Researcher: The target is a TfoX N-terminal domain-containing protein from Leifsonia, possibly just one domain of it. The site spans two helices bearing acidic residues and an adjoining proline-rich loop. The binder is an antibody Fv, numbered sequentially along each chain.

Target: MLTVRERFDDIVAAFVGLPGVTPPIAAGPRRFGSDAVRVNGSVFCMISSGERFVVKLPAQRVDELIAASTGEPFRAGRKSPMRQWLVVTDTAPGIWEALAQEAYEFTAGERG

Starting binder: VH: EVTLKESGPALVKPTQTLTLTCTFSGFSLSTYHTGVGWIRQPPGKALEWLANIWYNDKIYYNPSLKNRLTISKDTSKNQVVLTMTNMDPVDTATYYCARSLNGLLMVWGQGTMVTVSS VL: DIQMTQSPSSLSASVGDRVTITCLASEDINGRLAWYQQKPGKAPKLLIYAGAYLKSGVPSRFSGSGSGTDYTLTISSLQPEDFATYYCQQGNLSSSTFGGGTKVEIK

The two are predicted to dock like this:
Amino acid sequence: MLTVRERFDDIVAAFVGLPGVTPPIAAGPRRFGSDAVRVNGSVFCMISSGERFVVKLPAQRVDELIAASTGEPFRAGRKSPMRQWLVVTDTAPGIWEALAQEAYEFTAGERG
Amino acid sequence: EVTLKESGPALVKPTQTLTLTCTFSGFSLSTYHTGVGWIRQPPGKALEWLANIWYNDKIYYNPSLKNRLTISKDTSKNQVVLTMTNMDPVDTATYYCARSLNGLLMVWGQGTMVTVSS
Amino acid sequence: DIQMTQSPSSLSASVGDRVTITCLASEDINGRLAWYQQKPGKAPKLLIYAGAYLKSGVPSRFSGSGSGTDYTLTISSLQPEDFATYYCQQGNLSSSTFGGGTKVEIK
């Protein structure tokens, strides 16, 4: 059975070869932000504290996915949700990969 | 969890065609950037990559073997099939399938030993 | 055609030793380098990907380093379960090449 960390390894492996992608910080003590995958320096998916998979998406898309029960608001310890971030709660196979692909395209495309 | 298992004959005569099936669970070949690769290892020797088939139907073969290899998938059965023609005793090896993510072989099957002899 | 030259082909070491294995690519592989461990009679197991990043569940005594054409796997303090054969691999969607392997044996 795959843990959250093992599923995240698959996400990192699937995206690390794409243009501009950098994997999480290498082995060592875990630090804030050390479980993030970036494209062109910007985070598009990560594991949050509390071991939850989080993706960056357009705010309207986040709202749609919450309404569809695919995910929940991400607060990162704040009182208000971060508008462009979704905690993925749907456990269906392939959902993390599909949402990570949307997040990659969104974040990579912000420049242009 | 992700698992893969190789199946096929343990013994093949020279010149025959080998057909191996990889049956897997815990992932789908329609998932972005996902593929299945085949690798072999002659007894006591190094690993040799044979072929990959990808989520988007792209197929790549080891150039030194490409004229002997065919790979296909059946997504409804979670299976990938490799055929290798004109088998020779030098092809005696353990054959593995593995889930590949962008070229990284994340999870391997247990392998199946194929002996090529008369 | 990318060739991977792995050295040494074998080494003997004691528990507690620091072990270093190198892999040279025939051209720049842009960090697309993985390390696998294989025990006798078993399938290979991925340890390190993208040159330096540990797969979840792999002990922290394993580390990878390098860039361009030169890559290194280090085991900082060898344990009894680490006696195995290690392979480097470069790979992308269209091709894959393994090194010749390094057998790590008990001294």
């Amino acid at each position: 059975m795959l843990t959250v960390r093992e599923r995240f390894d698959d996400i990192v492996a699937a995206f690390v070869g794409l243009p501009g992608v950098t994997p999480p910080i290498a082995a060592g003590p875990r630090r804030f932000g050390s479980d993030a995958v970036r494209v062109n320096g910007s985070v598009f998916c990560m594991i949050s504290s509390g071991e939850r998979f989080v993706v960056k998406l357009p705010a309207q898309r986040v709202d749609e996915l919450i309404a569809a029960s695919t995910g929940e608001p991400f607060r990162a310890g704040r009182k208000s949700p971060m508008r462009q971030w979704l905690v993925v709660t749907d456990t269906a196979p392939g959902i993390w990969e599909a949402l990570a692909q949307e997040a990659y395209e969104f974040t990579a495309g912000e420049r242009g | 969890e992700v698992t893969l298992k190789e199946s096929g004959p343990a013994l093949v005569k020279p010149t025959q065609t080998l057909t191996l099936t990889c049956t897997f669970s815990g992932f789908s070949l329609s998932t972005y950037h996902t593929g299945v690769g085949w690798i072999r290892q002659p007894p006591g020797k190094a690993l040799e990559w044979l072929a990959n088939i990808w989520y988007n139907d792209k197929i790549y073969y080891n150039p030194s073997l490409k004229n002997r290899l065919t790979i296909s998938k059946d997504t409804s059965k979670n299976q990938v099939v490799l055929t290798m023609t004109n088998m020779d005793p030098v092809d005696t090896a353990t054959y593995y399938c593995a889930r590949s993510l962008n070229g990284l072989l994340m999870v391997w099957g247990q392998g199946t030993m194929v002996t090529v002899s008369s | 055609d990318i060739q991977m030259t792995q050295s040494p082909s074998s080494l003997s070491a004691s528990v507690g030793d620091r072990v270093t294995i190198t892999c040279l690519a025939s051209e720049d592989i842009n960090g697309r380098l993985a390390w696998y461990q294989q025990k006798p009679g078993k399938a290979p197991k991925l340890l390190i990907y993208a040159g330096a990043y540990l797969k979840s569940g792999v002990p922290s005594r394993f580390s990878g380093s390098g860039s361009g054409t030169d890559y290194t796997l280090t085991i900082s303090s060898l344990q009894p379960e680490d006696f195995a054969t290690y392979y480097c691999q470069q790979g992308n969607l269209s091709s894959s090449t393994f090194g010749g392997g390094t057998k790590v044996e008990i001294k």

Modeller: All structures and outcomes here are computed, not measured. Binder residues are labelled heavy or light; the rest are the target's. Each mutant is compared with the parent, the best design so far.

Researcher: Is heavy p.His33Phe with light p.Ser56Ile expected to enhance or reduce affinity?

Modeller: It is expected to reduce it. In the parent, heavy His33 in CDR-H1 rests against Ala14, Phe15 and Leu18 and hydrogen-bonds to Gln101, while the backbone of light Ser56 in CDR-L2 bonds to Asp9. Phenylalanine cannot supply histidine's hydrogen bond, but the mutant has no reliable pose, and either change could be responsible.

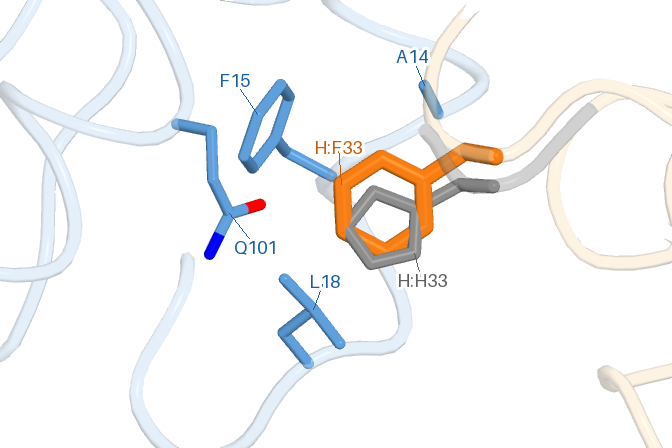
Heavy p.His33Phe, old side chain gray and new orange, with target Ala14, Phe15, Leu18 and Gln101 in blue. Dashes in these pictures mark polar contacts in a single prediction; the text goes by what most predictions agree on, which may be fewer bonds.

Researcher: Would light p.Tyr53Gln make a stronger or weaker candidate?

Modeller: Neither; predicted binding is about equivalent, so the parent stays. This CDR-L2 tyrosine lies along Pro23, Pro24, Ile25 and Ala26. Glutamine keeps the Pro23 contact and hydrogen-bonds to the Pro24 backbone, perhaps offsetting the lost packing.

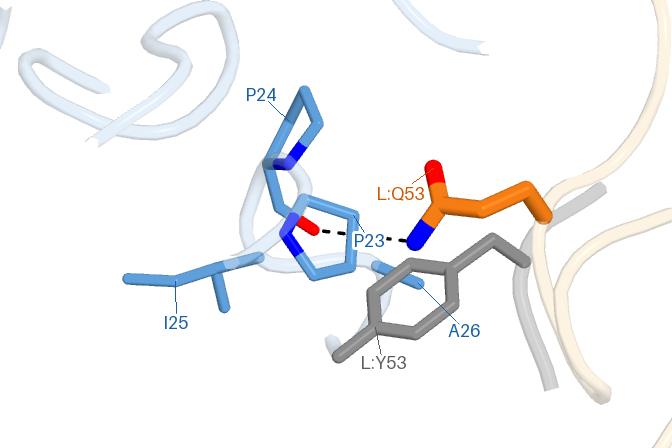
Light p.Tyr53Gln with target Pro23 to Ala26.

Researcher: Is binding impaired by heavy p.Met106Phe with light p.Lys55Leu?

Modeller: Yes, it is predicted to be. Heavy Met106 in CDR-H3 contacts Asp9 and Ala13, and light Lys55 in CDR-L2 grazes Asp9. The mutant cannot be placed confidently; a rigid ring may fit poorly, or losing a positive charge near aspartate may hurt.

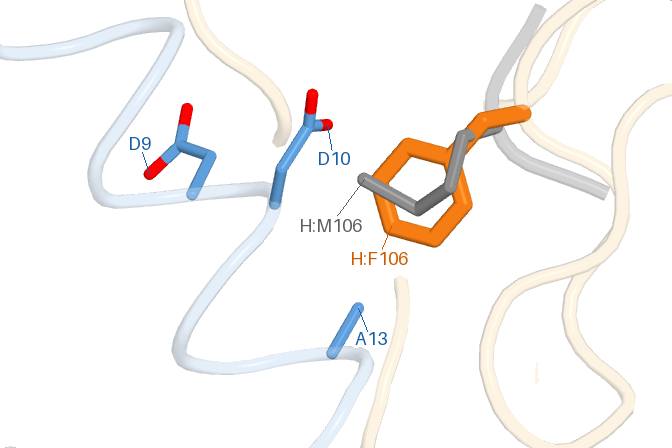
Heavy p.Met106Phe with target Asp9, Asp10 and Ala13.

Researcher: Does heavy p.Ile59Lys with light p.Tyr53Asn improve complementarity?

Modeller: No, modelled binding worsens. Heavy Ile59 in CDR-H2 has no stable target contact, whereas light Tyr53 covers the proline-rich loop. Asparagine may be too short to bond as glutamine does, though the pose is uncertain and neither change is isolated.

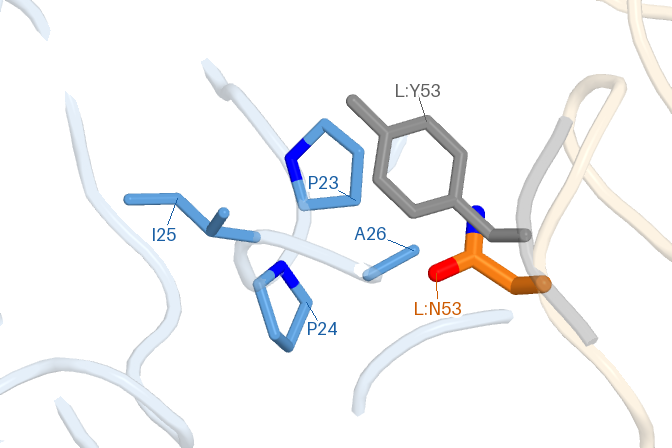
Light p.Tyr53Asn with target Pro23 to Ala26.

Researcher: Is heavy p.Arg99Tyr with heavy p.Asn102Arg an upgrade over the parent?

Modeller: No, it is a predicted downgrade, with no dependable pose. In CDR-H3, heavy Arg99 forms a salt bridge with Asp10 that tyrosine cannot make. Heavy Asn102 skims Ala13, Ala14, Gly17 and Leu18, an uncharged patch that may accommodate arginine poorly.

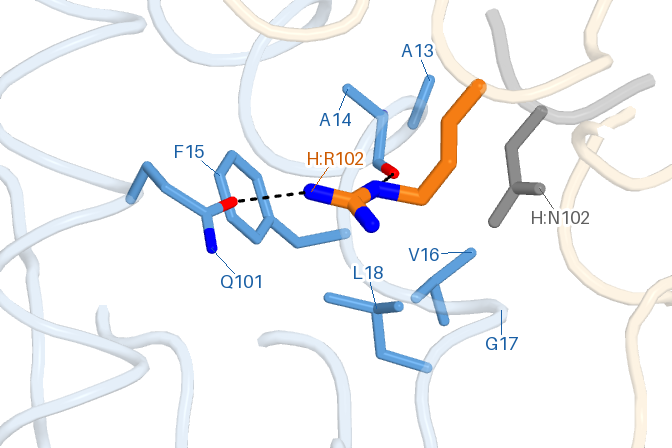
Heavy p.Asn102Arg with target Ala13 to Leu18 and Gln101.

Researcher: Up, down or flat: binding after heavy p.Leu101Ile with light p.Ser56Arg?

Modeller: Down, by prediction. Heavy Leu101 in CDR-H3 fits against Asp10, Ala13 and Ala14, and light Ser56 bonds to Asp9. Isoleucine's branching or arginine's bulk might disturb the fit along this helix, but the new contacts are unresolved.

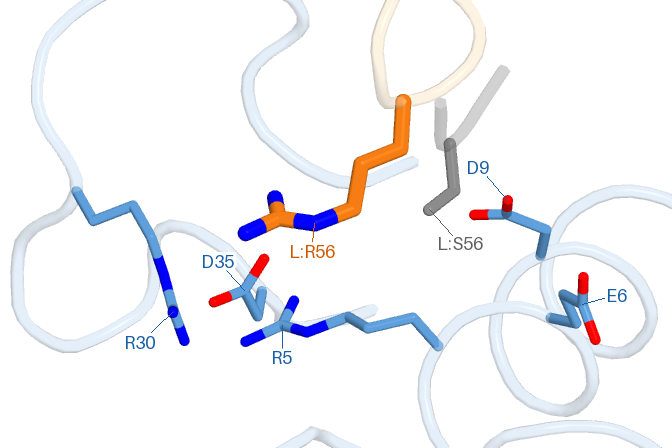
Light p.Ser56Arg with target Arg5, Glu6 and Asp9.

Researcher: Should heavy p.Leu104Tyr with light p.Lys55Tyr enhance or reduce affinity?

Modeller: A reduction is expected. Heavy Leu104 in CDR-H3 sits against Ala13, with light Lys55 near Asp9. Two aromatic rings may crowd the helix, though no trustworthy pose shows this.

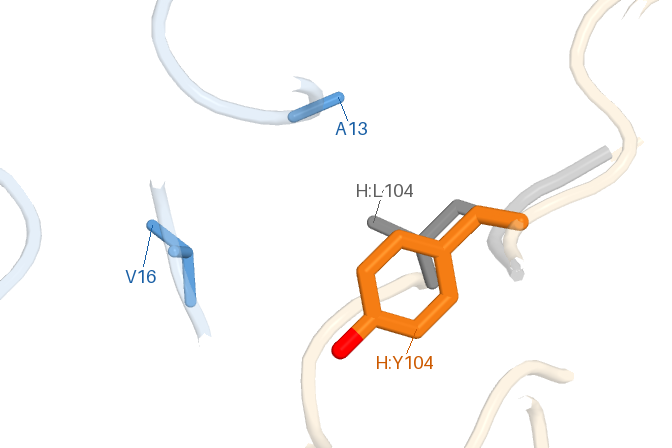
Heavy p.Leu104Tyr with target Ala13 and Val16.

Researcher: Would heavy p.His33Leu be a stronger or weaker candidate?

Modeller: Weaker, the predictions suggest, and its placement is uncertain. Leucine is hydrophobic enough for Ala14, Phe15 and Leu18, but lacks the flat ring and cannot bond to Gln101. Since this change comes alone, histidine's shape or polarity probably matters.

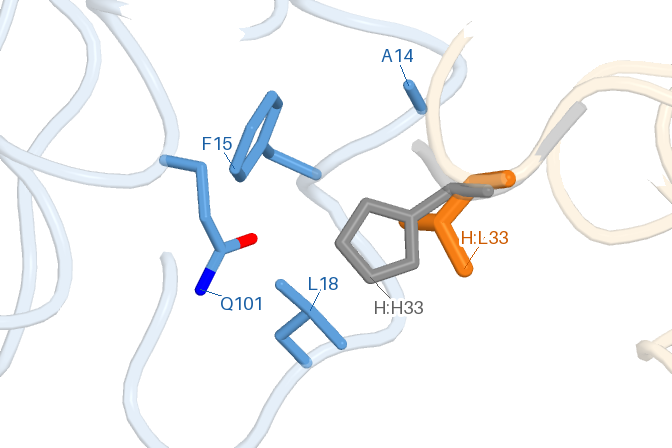
Heavy p.His33Leu with target Ala14, Phe15, Leu18 and Gln101.

Researcher: Is binding impaired by light p.Gly31Tyr with light p.Tyr53Gln?

Modeller: Not at all; predicted binding is greatly enhanced, and this becomes the parent. Light Gly31 in CDR-L1 has no lasting contact, whereas tyrosine rests on Pro23, a favorable pairing of rings. Light Gln53 gives up Ile25 and Ala26 but touches both prolines and bonds to the Pro24 backbone. Light Ala50 also gains contact with Val16, and light Lys55 a salt bridge with Asp9. Glutamine alone is about neutral, so the new tyrosine probably drives the gain, possibly with its help.

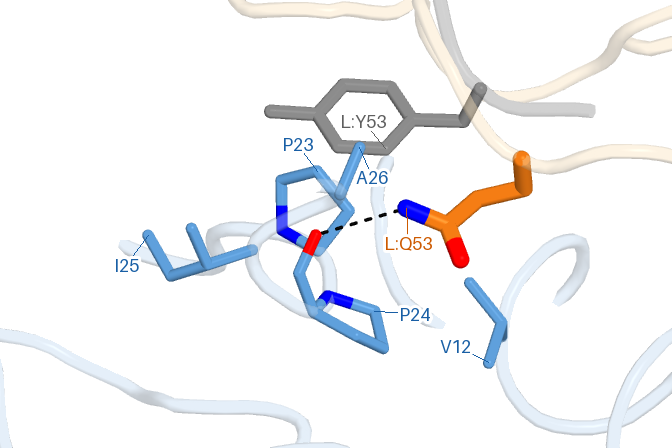
Light p.Tyr53Gln with target Val12 and Pro23 to Ala26.

Researcher: Does light p.Tyr31Asn improve complementarity?

Modeller: No, computed binding worsens. Asparagine loses hold of Pro23. Also lost are heavy Asn102's bond to the Ala14 backbone, light Arg32's contact with Gly17 and light Lys55's salt bridge, suggesting that the ring steadies the wider interface.

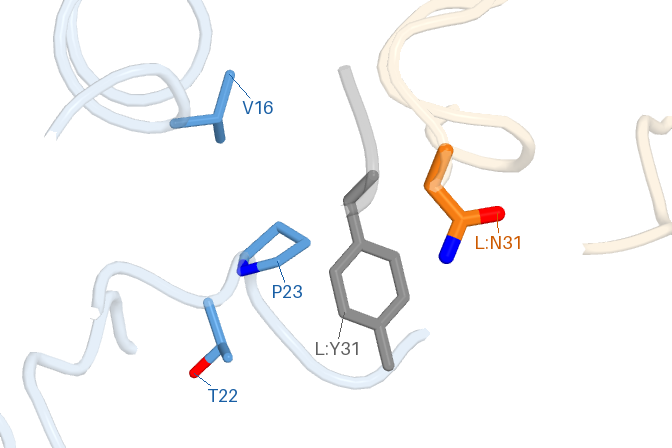
Light p.Tyr31Asn with target Val16, Thr22 and Pro23.

Researcher: Is light p.Lys55His with light p.Ser56Asn an upgrade?

Modeller: No, it is a predicted sideways move, and the parent stays. Both positions lose their bonds to Asp9, while heavy Leu104 leaves Ala13 and light Gln53 loses its packing against Pro24. Light Asn56 keeps serine's contact with Glu6 and adds a hydrogen bond there, which may compensate.

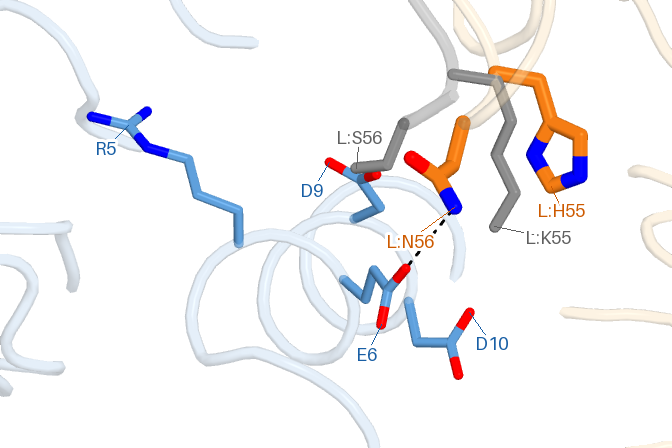
Light p.Lys55His and p.Ser56Asn with target Arg5, Glu6, Asp9 and Asp10.

Researcher: Does binding go up, go down or stay flat after light p.Leu93Arg?

Modeller: Up, as modelled, making this the parent. The CDR-L3 leucine has no consistent contact, and arginine only brushes Leu18, which explains little. The benefit may be indirect: light Arg32 gains packing against Val16 and hydrogen bonds to the Ala13 and Val16 backbones.

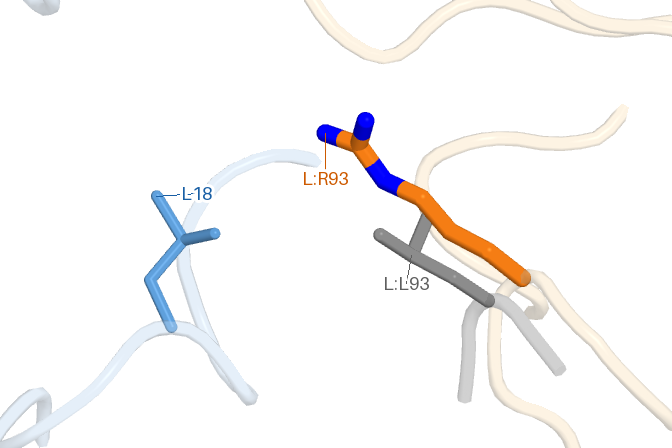
Light p.Leu93Arg with target Leu18.

Researcher: Is heavy p.His33Trp with light p.Tyr31Lys expected to enhance or reduce affinity?

Modeller: It is expected to reduce it sharply, and no convincing pose emerges. Tryptophan may be too large for histidine's place between Phe15 and Gln101, while lysine removes the ring lying on Pro23. Their shares of the loss cannot be separated.

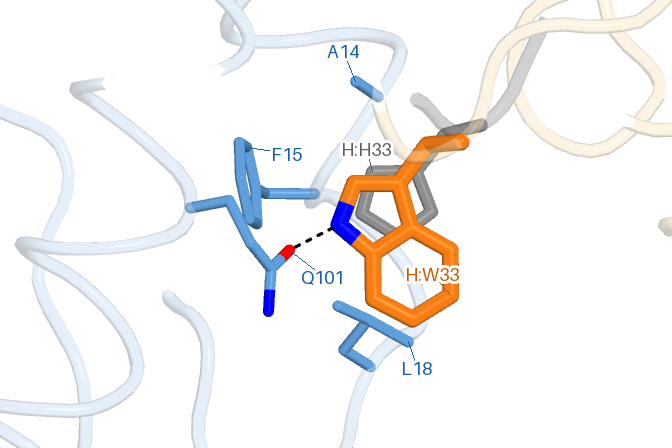
Heavy p.His33Trp with target Ala14, Phe15, Leu18 and Gln101.

Researcher: Would heavy p.Tyr32Asn with light p.Ser56Arg be stronger or weaker?

Modeller: Weaker, by prediction. Heavy Tyr32 in CDR-H1 covers Glu97, Ala98 and Gln101; asparagine scarcely reaches Gln101. Light Arg56 trades serine's bonds to Asp9 for a salt bridge with Glu6. Light Lys55's salt bridge and two bonds to the Val16 backbone also disappear, and new contacts with Val21 and Thr22 apparently fail to compensate.

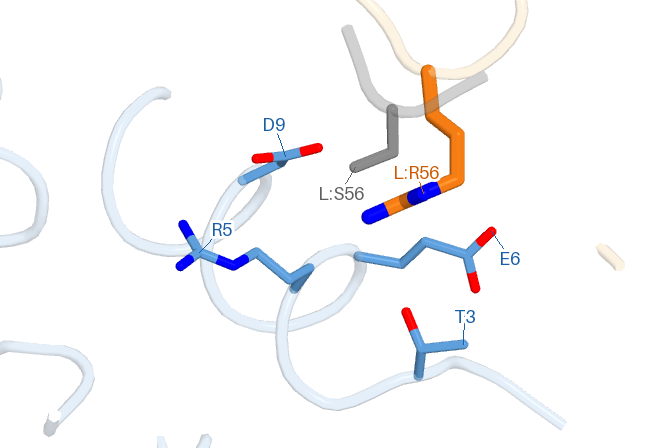
Light p.Ser56Arg with target Thr3, Arg5, Glu6 and Asp9.

Researcher: Is binding impaired by light p.Tyr49Val?

Modeller: Yes, modelled binding is impaired. This framework tyrosine hydrogen-bonds to Asp9 and lies across Asp9, Val12 and Ala13; the shorter valine reaches only Ala13. Light Lys55 and light Ser56 each lose a bond to Asp9, so tyrosine may organize that cluster. Elsewhere, a bond to the Val21 backbone appears and one to Val16 goes.

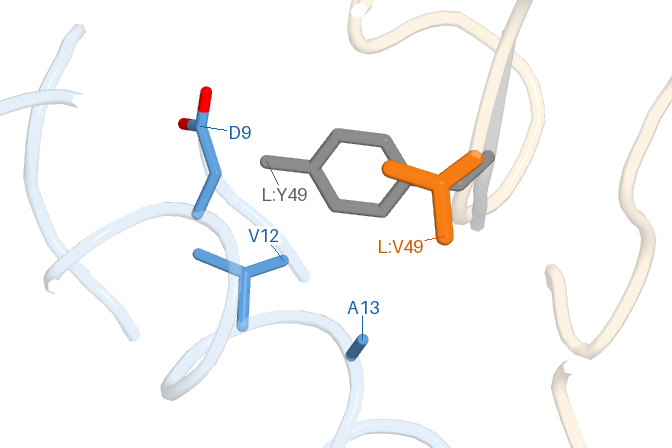
Light p.Tyr49Val with target Asp9, Val12 and Ala13.

Researcher: Does light p.Lys55Asn with light p.Arg93Phe improve complementarity?

Modeller: No, predicted binding worsens. Phenylalanine meets Leu18 more fully than arginine, and light Asn30 bonds to the Val21 backbone. However, the salt bridge and light Ser56's backbone bond to Asp9 vanish, along with some packing against Ala13 and Pro24. Either change could account for the decline.

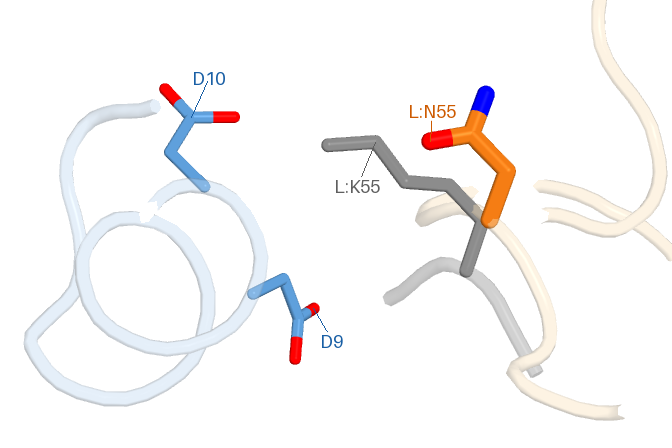
Light p.Lys55Asn with target Asp9 and Asp10.

Researcher: Is heavy p.Tyr32Ile with light p.Ala50Ser an upgrade?

Modeller: Yes, a predicted upgrade, and both changes are kept. Isoleucine retains Glu97 and Gln101 but gives up Ala98, while serine in CDR-L2 touches Val16 as alanine does. Heavy Leu104 loses Ala13, and light Arg32 its bonds to Ala13 and Val16, so the contacts do not explain the gain.

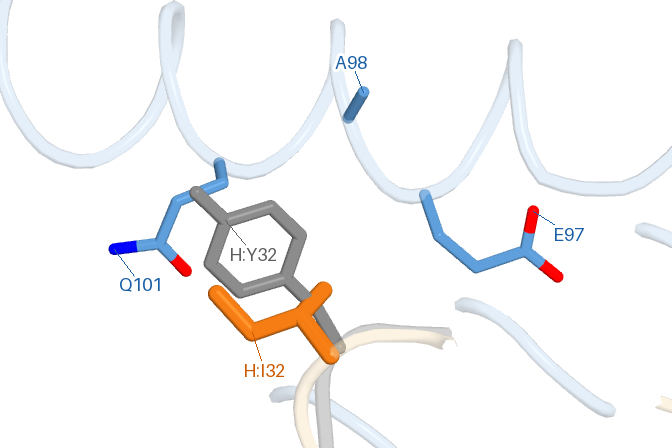
Heavy p.Tyr32Ile with target Glu97, Ala98 and Gln101.

Researcher: Which design is best overall?

Modeller: That mutant, carrying heavy p.Tyr32Ile and light p.Gly31Tyr, p.Ala50Ser, p.Tyr53Gln and p.Leu93Arg. Its predicted binding is far better than the start's, with moderate confidence in the interface.

Final binder: VH: EVTLKESGPALVKPTQTLTLTCTFSGFSLSTIHTGVGWIRQPPGKALEWLANIWYNDKIYYNPSLKNRLTISKDTSKNQVVLTMTNMDPVDTATYYCARSLNGLLMVWGQGTMVTVSS VL: DIQMTQSPSSLSASVGDRVTITCLASEDINYRLAWYQQKPGKAPKLLIYSGAQLKSGVPSRFSGSGSGTDYTLTISSLQPEDFATYYCQQGNRSSSTFGGGTKVEIK

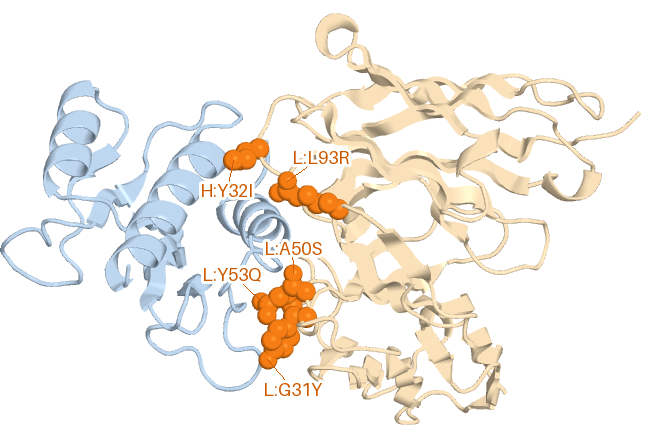
The final complex, target pale blue and binder pale orange, with side chains that differ from the start as orange spheres.

Researcher: What does this target want from a binder?

Modeller: At the target's loop, the predictions favor an aromatic light Tyr31 on Pro23, alongside a hydrogen-bonding light Gln53. At the helices, they favor heavy His33's compact polar ring between Phe15 and Gln101, and light Tyr49's ring and hydroxyl at Asp9. The best design also meets the acidic residues with positive heavy Arg99 and light Lys55 and polar light Ser56, and covers Ala13 with hydrophobic heavy Leu101 and Met106, although these positions vary only in pairs. Light Arg93 is favored, as is heavy Ile32 together with light Ser50, for less obvious reasons.

The predictions argue most directly against replacing heavy His33 or shrinking light Tyr31 or Tyr49. More tentatively, they discourage bulkier side chains in CDR-H3 and arginine or isoleucine at light position 56.